Student: Which surface of the target, a DsrE family protein from Candidatus Lambdaproteobacteria, does this nanobody cover? Here are the sequences.

Target: MKLGILVVNGDQKNHLEGLARAALERGWSVKVFLNDDGVRLLEDPLLPELAQAGAGISFCETSARSLKIALEKVPRSLKRGTQLQHAMLHQFSDQIVVL

Starting nanobody: DVQLVESGGGLVQAGGSLRVSCAASGRTSSVGLYGWFRQAPGKEREFVAAITVSGGSTYYADSVKGRFTISRDSAKNTVYLQMNSLKPEDTAVYYCAAIKKDNDFWSDYSEGFDYWGQGTQVTVSS

Predicted structure:
Amino acid sequence: MKLGILVVNGDQKNHLEGLARAALERGWSVKVFLNDDGVRLLEDPLLPELAQAGAGISFCETSARSLKIALEKVPRSLKRGTQLQHAMLHQFSDQIVVL
Amino acid sequence: DVQLVESGGGLVQAGGSLRVSCAASGRTSSVGLYGWFRQAPGKEREFVAAITVSGGSTYYADSVKGRFTISRDSAKNTVYLQMNSLKPEDTAVYYCAAIKKDNDFWSDYSEGFDYWGQGTQVTVSS
Repeated sequence: MKLGILVVNGDQKNHLEGLARAALERGWSVKVFLNDDGVRLLEDPLLPELAQAGAGISFCETSARSLKIALEKVPRSLKRGTQLQHAMLHQFSDQIVVL
Repeated sequence: DVQLVESGGGLVQAGGSLRVSCAASGRTSSVGLYGWFRQAPGKEREFVAAITVSGGSTYYADSVKGRFTISRDSAKNTVYLQMNSLKPEDTAVYYCAAIKKDNDFWSDYSEGFDYWGQGTQVTVSS
């Protein structure tokens, strides 16, 4: 199964972790796109940990700049993106969960 | 396998409108998403708009949102980009691109796309 997780709320760390790890443990393909307020999680070590566990993670660069996140400090395992990655999330996923 | 041919580029004055088209041929049933990109001289190629084949969902770069509309005529296997309120900074070569349904690529902007057209020049004069 291919699971897409769209994160638009930066307060959803625990739901993101639980959902992503459970899906990865089942051998599912997982992709995460951080948008709007969700990009606040870029400063959280959870995100590079999920990437190391096998999740494909990207984020909206425009949202991150709007919230003044220091992009040079974001781990390279988290890929800079645009609405293209949002579109690719929909193309990739059998199911999308919005957090 | 899939061939993409853009047309409709040209010279247009600022504030004007132009529609570019992308005719797709070949194994088009394998395509999951079409996109438009553009590249201005001396700049990197940038994402403009995308449309999913299933569901027809549309996505836009912030710089064109509200001014550009992507659409698709599935009977003609043609993707359109309607460009309104054009500005000199919209001047670029516009490329049509497509990604296969089974393509699992994720990370780099344009490198994940399987098929590309040759581009059509759009020039916006002030």

Tutor: It covers a helical stretch from target Gln83 to Phe92, along with neighbouring strands and the area around Glu61. Numbering runs sequentially along each chain, with no antibody scheme. Every structure and outcome here is computed rather than measured. Each mutant is compared with the template, the best design so far.

Student: Take Gly32Thr, in the nanobody's CDR1. Does binding drop?

Tutor: Yes, it is predicted to drop. Gly32 only grazes target Gln91, and with threonine there is no reliable placement of the nanobody. The loop may need glycine's small size or flexibility.

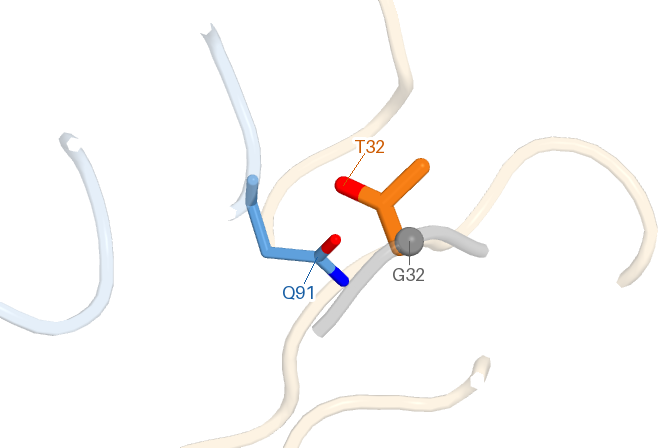
Gly32Thr beside target Gln91, with the old side chain in gray, the new one in orange and target residues in blue. Here and below, any dashes link polar atoms that lie close in one sampled model; some don't hold up in repeat predictions, and the text doesn't count them.

Student: What would you expect from Leu33Asp, next door?

Tutor: Expect weaker binding, likely. Leu33 rests against target Ala87 and Gln91, whereas the aspartate mutant has no dependable docking arrangement. Burying a charge where leucine sat is probably costly.

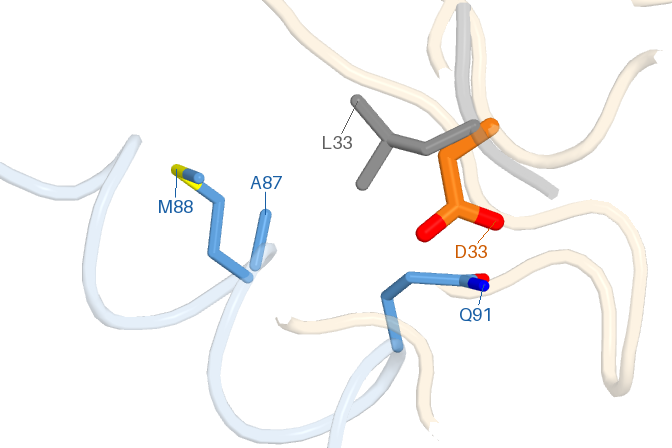
Leu33Asp laid onto the earlier design's pose, with target Ala87, Met88 and Gln91.

Student: Is Tyr59Lys, in CDR2, favourable or unfavourable?

Tutor: Unfavourable, by prediction. The tyrosine lies against target His86, Ala87 and His90, and with lysine the complex becomes uncertain. A flexible, charged chain seems a poor substitute for a flat ring.

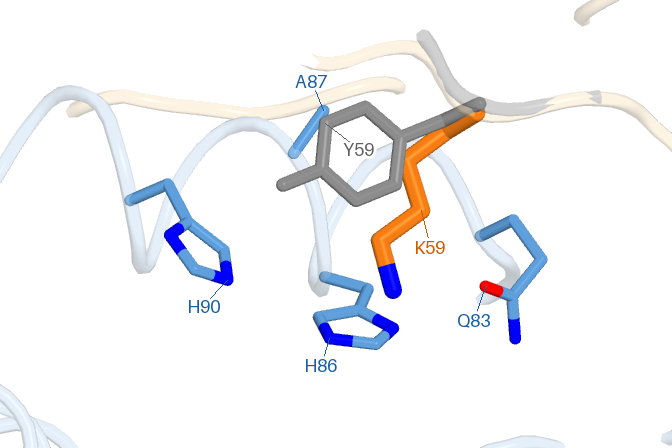
Tyr59Lys laid onto the earlier design's pose, with target Gln83, His86, Ala87 and His90.

Student: Does binding fall with Leu33Met + Asp104Ser?

Tutor: No, it holds steady in the prediction. Met33 meets target Met88 instead of Ala87 and Gln91, while Ser104, in CDR3, gives up aspartate's contact with target Phe92. The nanobody repositions, losing Lys101's backbone hydrogen bond to target Gln91 but bringing Ile99 onto target Phe92, and Phe105 onto both Met88 and Phe92. Gains may offset losses, though the mutations cannot be judged separately.

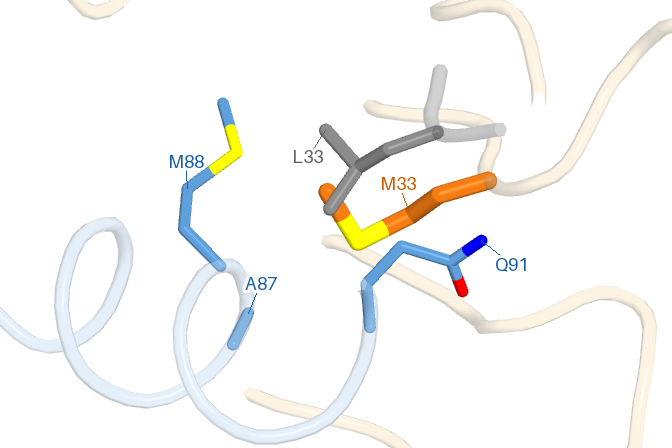
Leu33Met with target Ala87, Met88 and Gln91.

Student: What should Lys101Arg do in CDR3?

Tutor: Expect roughly unchanged binding. Both residues hydrogen-bond to target Gln91 through their backbone, so exchanging one long, positive side chain for another probably matters little.

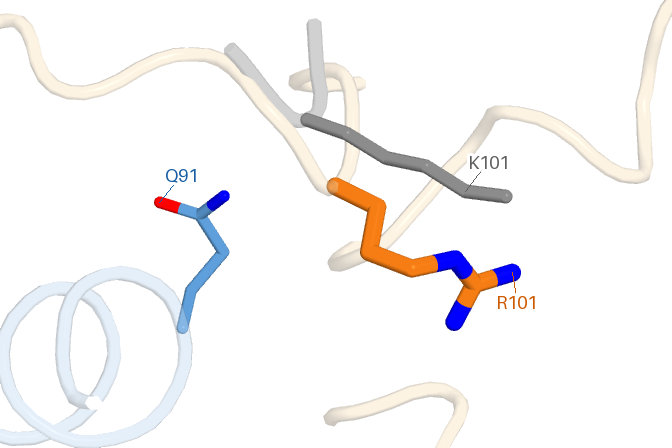
Lys101Arg with target Gln91.

Student: How would you rate Leu33Pro?

Tutor: It is predicted to be unfavourable. Leucine's contacts with target Ala87 and Gln91 give way to an uncertain complex. Proline is nonpolar, but it is short and constrains the backbone, so this site may need reach and a normal backbone too.

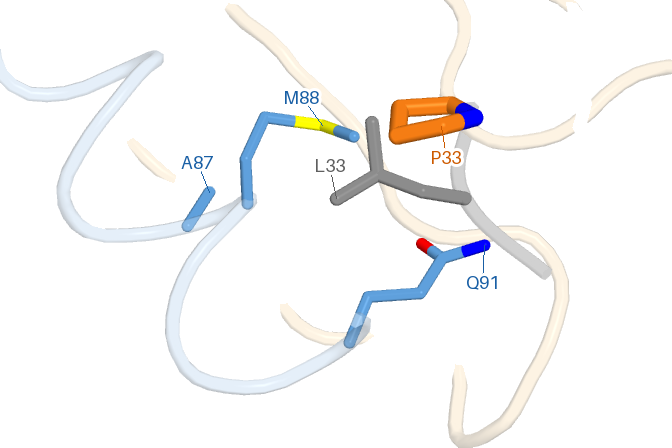
Leu33Pro with target Ala87, Met88 and Gln91.

Student: Does Ile99Leu, in CDR3, reduce binding?

Tutor: No, predicted binding climbs, and this becomes the template. Isoleucine just brushes target Met88, while leucine brushes both Met88 and Gln91. Nanobody Phe113 also gains contact with Met88. Moving the side chain's branch may let this hydrophobic cluster settle better, though the direct contacts are slight.

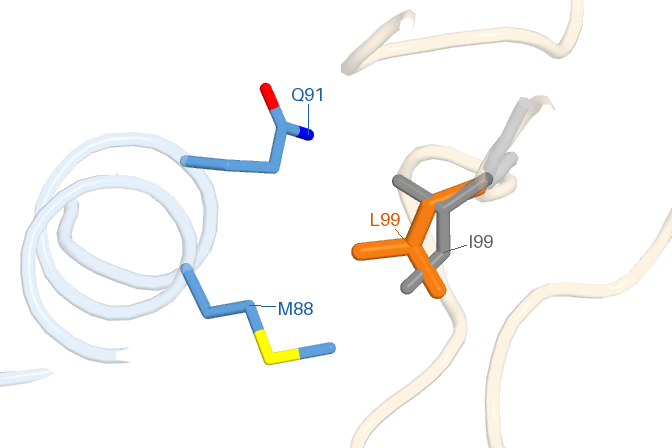
Ile99Leu with target Met88 and Gln91.

Student: What do you expect of Thr52Asn + Phe105Ser?

Tutor: Expect stronger binding, probably, and both mutations join the template. In CDR2, Thr52 simply leans on target His90. Asn52 keeps that contact and hydrogen-bonds to His90 and the backbone of target Ala87, as suits an amide. In CDR3, Phe105 has no consistent partner, and Ser105 only skims target Met88.

Nanobody Tyr109 also gains a hydrogen bond to target Glu61, plus packing and a backbone bond with Arg80, while Phe113 leaves Met88. Neither mutation can take the credit alone.

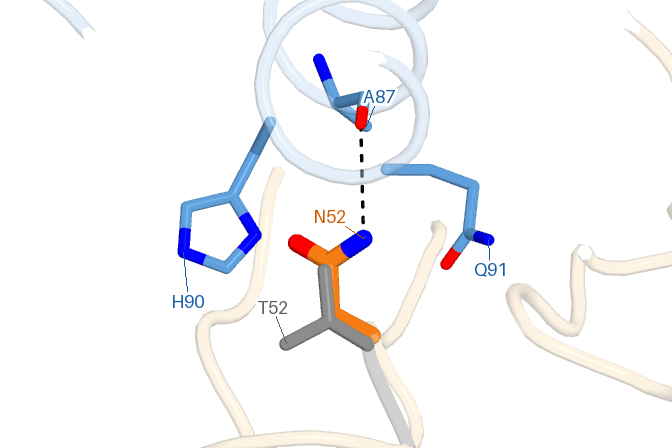
Thr52Asn with target Ala87, His90 and Gln91.

Student: Is Lys100Arg, in CDR3, good or bad for binding?

Tutor: Neither; it looks neutral in the prediction. Both residues hardly reach target Gln91. Nanobody Tyr59 loses contact with target Gln83, and Tyr109 its packing and backbone bond with Arg80, at no apparent cost.

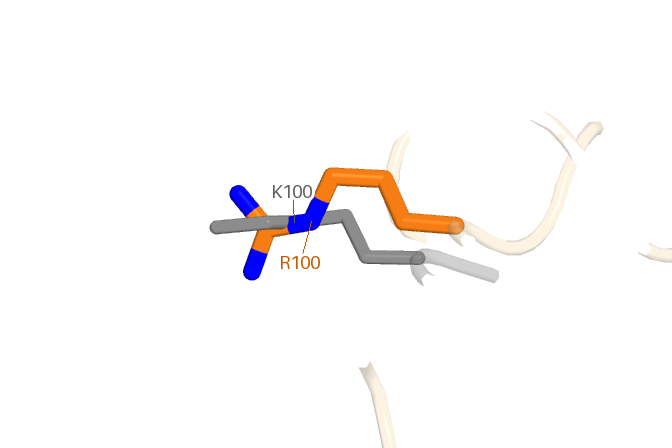
Lys100Arg, with no target residue close enough to be drawn.

Student: Does binding drop with Asp108Trp, in the same loop?

Tutor: No, it is predicted to stay level. Aspartate hydrogen-bonds to the backbone of target Arg80. Tryptophan instead spreads over target Lys31, Val32, Gly56 to Ser58, Gln85 and Leu89, with a backbone bond to Gln85.

The nanobody moves, and its Asp62 gains a hydrogen bond to target Thr62. Leu33 trades target Met88 for Gln91, and Asn52 loses its Ala87 bond and His90 packing. The large new contact seems to be paid for elsewhere.

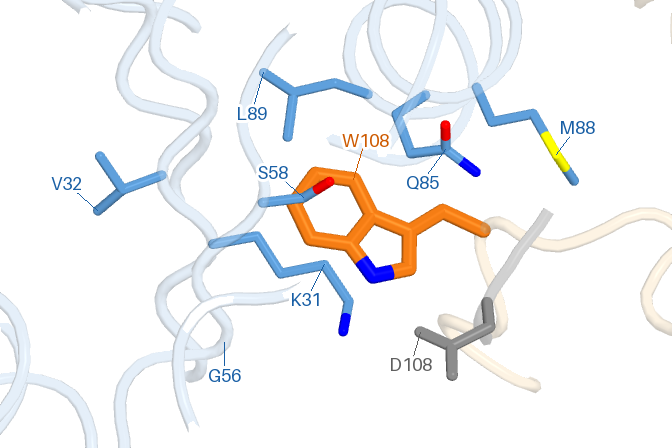
Asp108Trp, with the old binder laid onto the new pose, showing target Lys31, Val32, Gly56, Ser58, Gln85, Met88 and Leu89.

Student: What would Asp104Thr do?

Tutor: Expect weaker binding, likely. In this template, Asp104 forms a salt bridge with target Lys2, makes a backbone bond to Lys31 and touches Phe92. Threonine merely rests against Lys2. Nanobody Asn52 and Asp108 also lose their bonds to target His90 and Arg80, despite some gains elsewhere.

The lost charge pairing may matter. The earlier serine was tolerated, but it came with another mutation, in a template lacking that salt bridge.

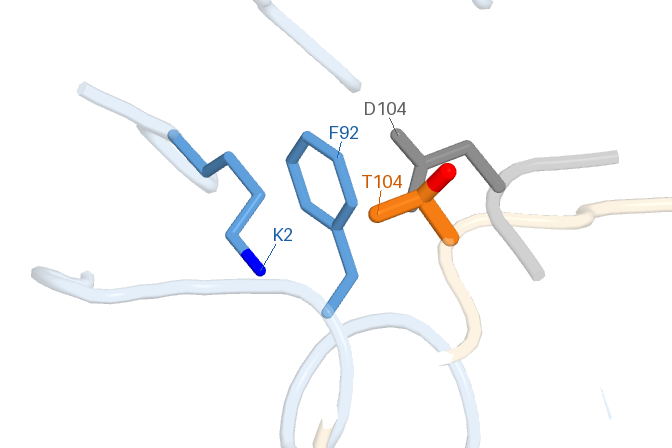
Asp104Thr with target Lys2 and Phe92.

Student: Is Phe113Ile, late in CDR3, favourable or unfavourable?

Tutor: Favourable, by a large predicted margin, so it becomes the template. Both side chains sit against target Leu84, and the differences lie elsewhere. Nanobody Leu33 and Lys100 gain backbone hydrogen bonds to target Gln91, and framework Phe47 reaches target Thr82, although Tyr59 loses Gln83. The smaller hydrophobic residue may let the nanobody seat more snugly on the helix.

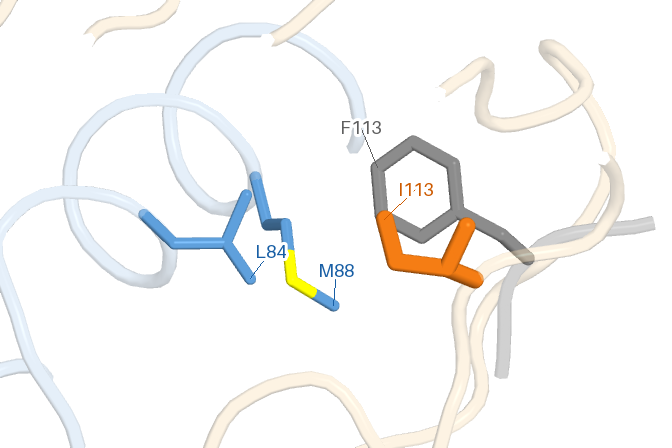
Phe113Ile with target Leu84 and Met88.

Student: Does Tyr59Phe weaken binding?

Tutor: No, predicted binding holds steady. Phenylalanine keeps target His86 and Ala87 and adds His90, while nanobody Trp106 loses its bond to the backbone of target Gly56. Taken with the lysine mutant, this suggests the ring matters more than its hydroxyl.

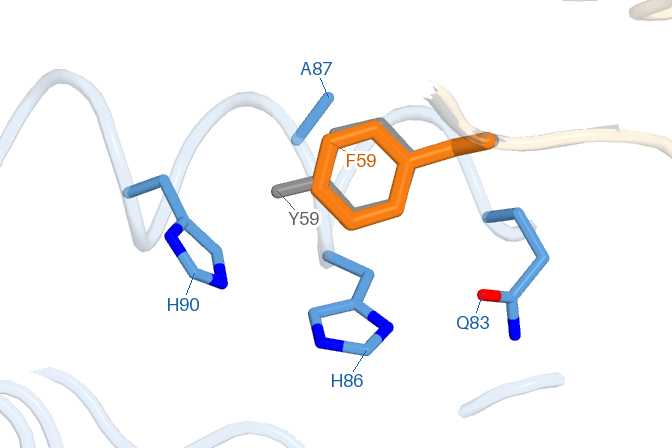
Tyr59Phe with target Gln83, His86, Ala87 and His90.

Student: And what do you expect from Gly32Ser?

Tutor: Weaker binding, probably. Serine makes fuller contact with target Gln91 than glycine does, but the backbone bonds from nanobody Leu33 and Lys100 to Gln91 disappear. As with threonine, adding a side chain here seems to disturb the fit.

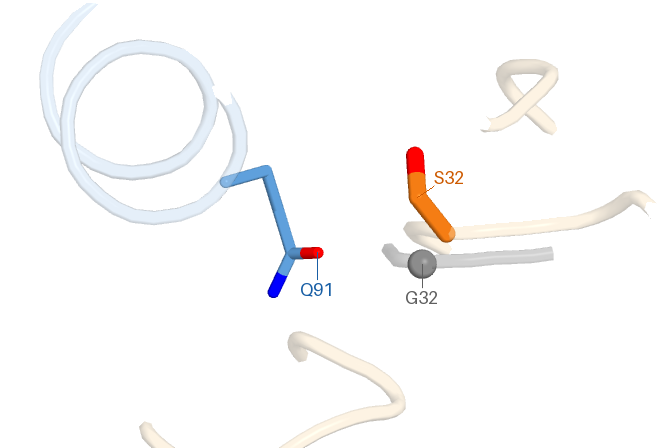
Gly32Ser with target Gln91.

Student: Does Ser107Thr, in CDR3, help or hurt?

Tutor: Neither; the prediction is neutral. Both residues sit at the fringe of target Lys79, Arg80 and Gln85, where an extra methyl group apparently has little to gain or disrupt.

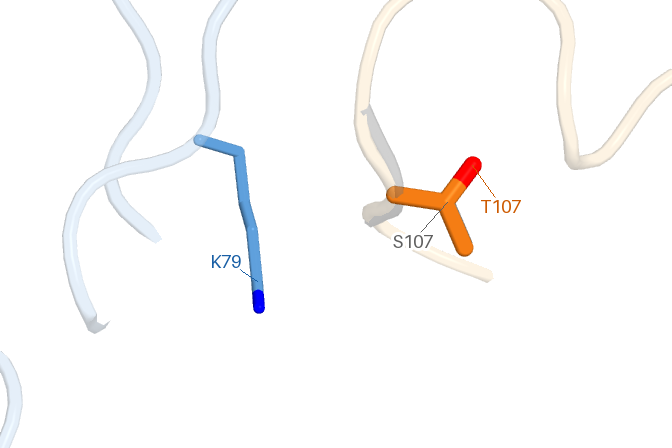
Ser107Thr with target Lys79.

Student: Does binding drop with Lys101Pro?

Tutor: Yes, it is predicted to drop. Either residue only grazes target Gln91 in this setting. However, nanobody Trp106 loses its bond and packing with target Gly56 and its contact with Met88, picking up target Phe33. Since arginine was tolerated, proline's rigid backbone may be reshaping CDR3.

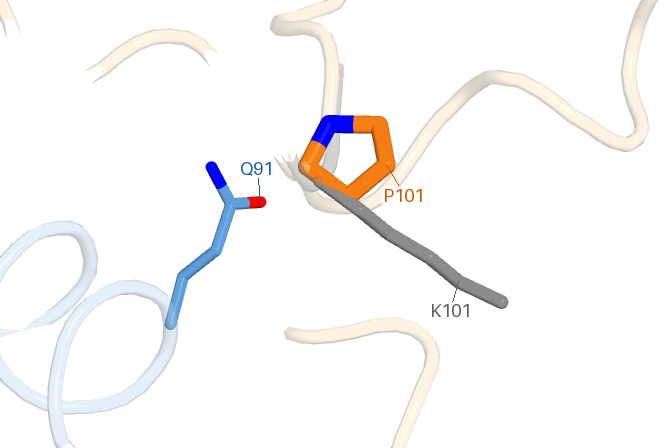
Lys101Pro with target Gln91.

Student: What would you expect from Asn52Val + Asn103His?

Tutor: Expect weaker binding, likely. Valine touches target Ala87 and Gln91 but gives up asparagine's Ala87 hydrogen bond and His90 contact. Position 103, in CDR3, stays marginal, moving from target Gln91 to Met88. Nanobody Leu33 and Lys100 lose their Gln91 bonds, and Asp104 its salt bridge to target Lys2. Losing the amide at 52 is a plausible cause, but the histidine could contribute.

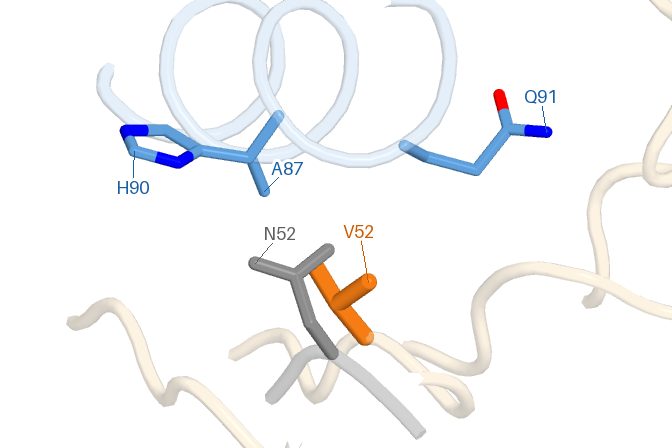
Asn52Val with target Ala87, His90 and Gln91.

Student: Is Tyr109Thr, in CDR3, favourable or unfavourable?

Tutor: Strongly unfavourable in the prediction. Threonine keeps the backbone bonds to target Arg80 and Gln85, but loses tyrosine's hydrogen bond to Glu61 and its packing against Glu61 and Arg80. Nanobody Trp106 also loses its bonds to target Gly56 and Ser58. The long aromatic side chain probably both reaches Glu61 and steadies the loop.

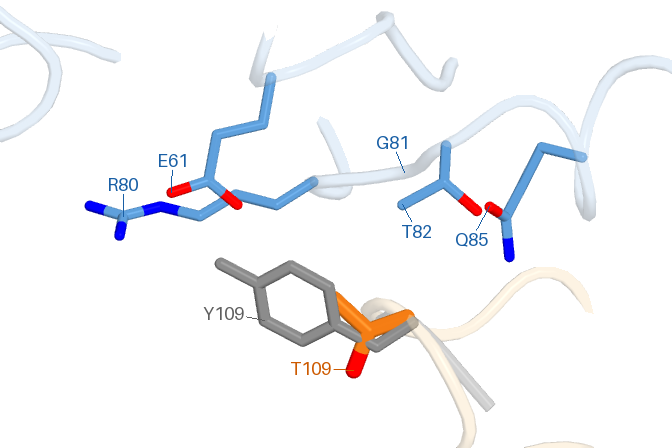
Tyr109Thr with target Glu61, Arg80, Gly81, Thr82 and Gln85.

Student: Which design comes out best overall?

Tutor: The one carrying Thr52Asn + Ile99Leu + Phe105Ser + Phe113Ile. Its predicted binding is far better than the starting nanobody's, and its interface is modelled with confidence.

Final nanobody: DVQLVESGGGLVQAGGSLRVSCAASGRTSSVGLYGWFRQAPGKEREFVAAINVSGGSTYYADSVKGRFTISRDSAKNTVYLQMNSLKPEDTAVYYCAALKKDNDSWSDYSEGIDYWGQGTQVTVSS

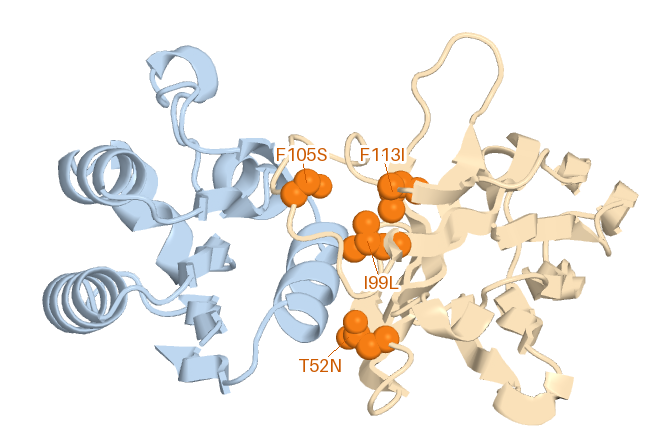
The whole final complex, with the target in pale blue, the binder in pale orange and side chains that differ from the start as orange spheres.

Student: So what does this target want from a binder?

Tutor: The predictions favor hydrophobic cover for its helix. Nanobody Phe37, Phe47 and Ile113 surround target Leu84, with isoleucine preferred over phenylalanine at 113. Leu33 and Leu99 meet target Met88, and an aromatic ring at 59 covers target His86 and Ala87.

They also favor well-placed polar partners: Asn52 for the target's Ala87 backbone, Asp104 for target Lys2, and the backbones of Leu33 and Lys100 for target Gln91. Tyr109 supplies a ring and hydroxyl for target Glu61 and Arg80. Trp106, never itself mutated, lies across the target's strands and hydrogen-bonds to Gly56 and Ser58.

They suggest keeping glycine at nanobody position 32 and avoiding aspartate at 33, proline at 33 or 101, lysine at 59, and threonine at 104 or 109. Conservative swaps at 100, 101 and 107 make little predicted difference, and extra bulk at 108 brings no net gain.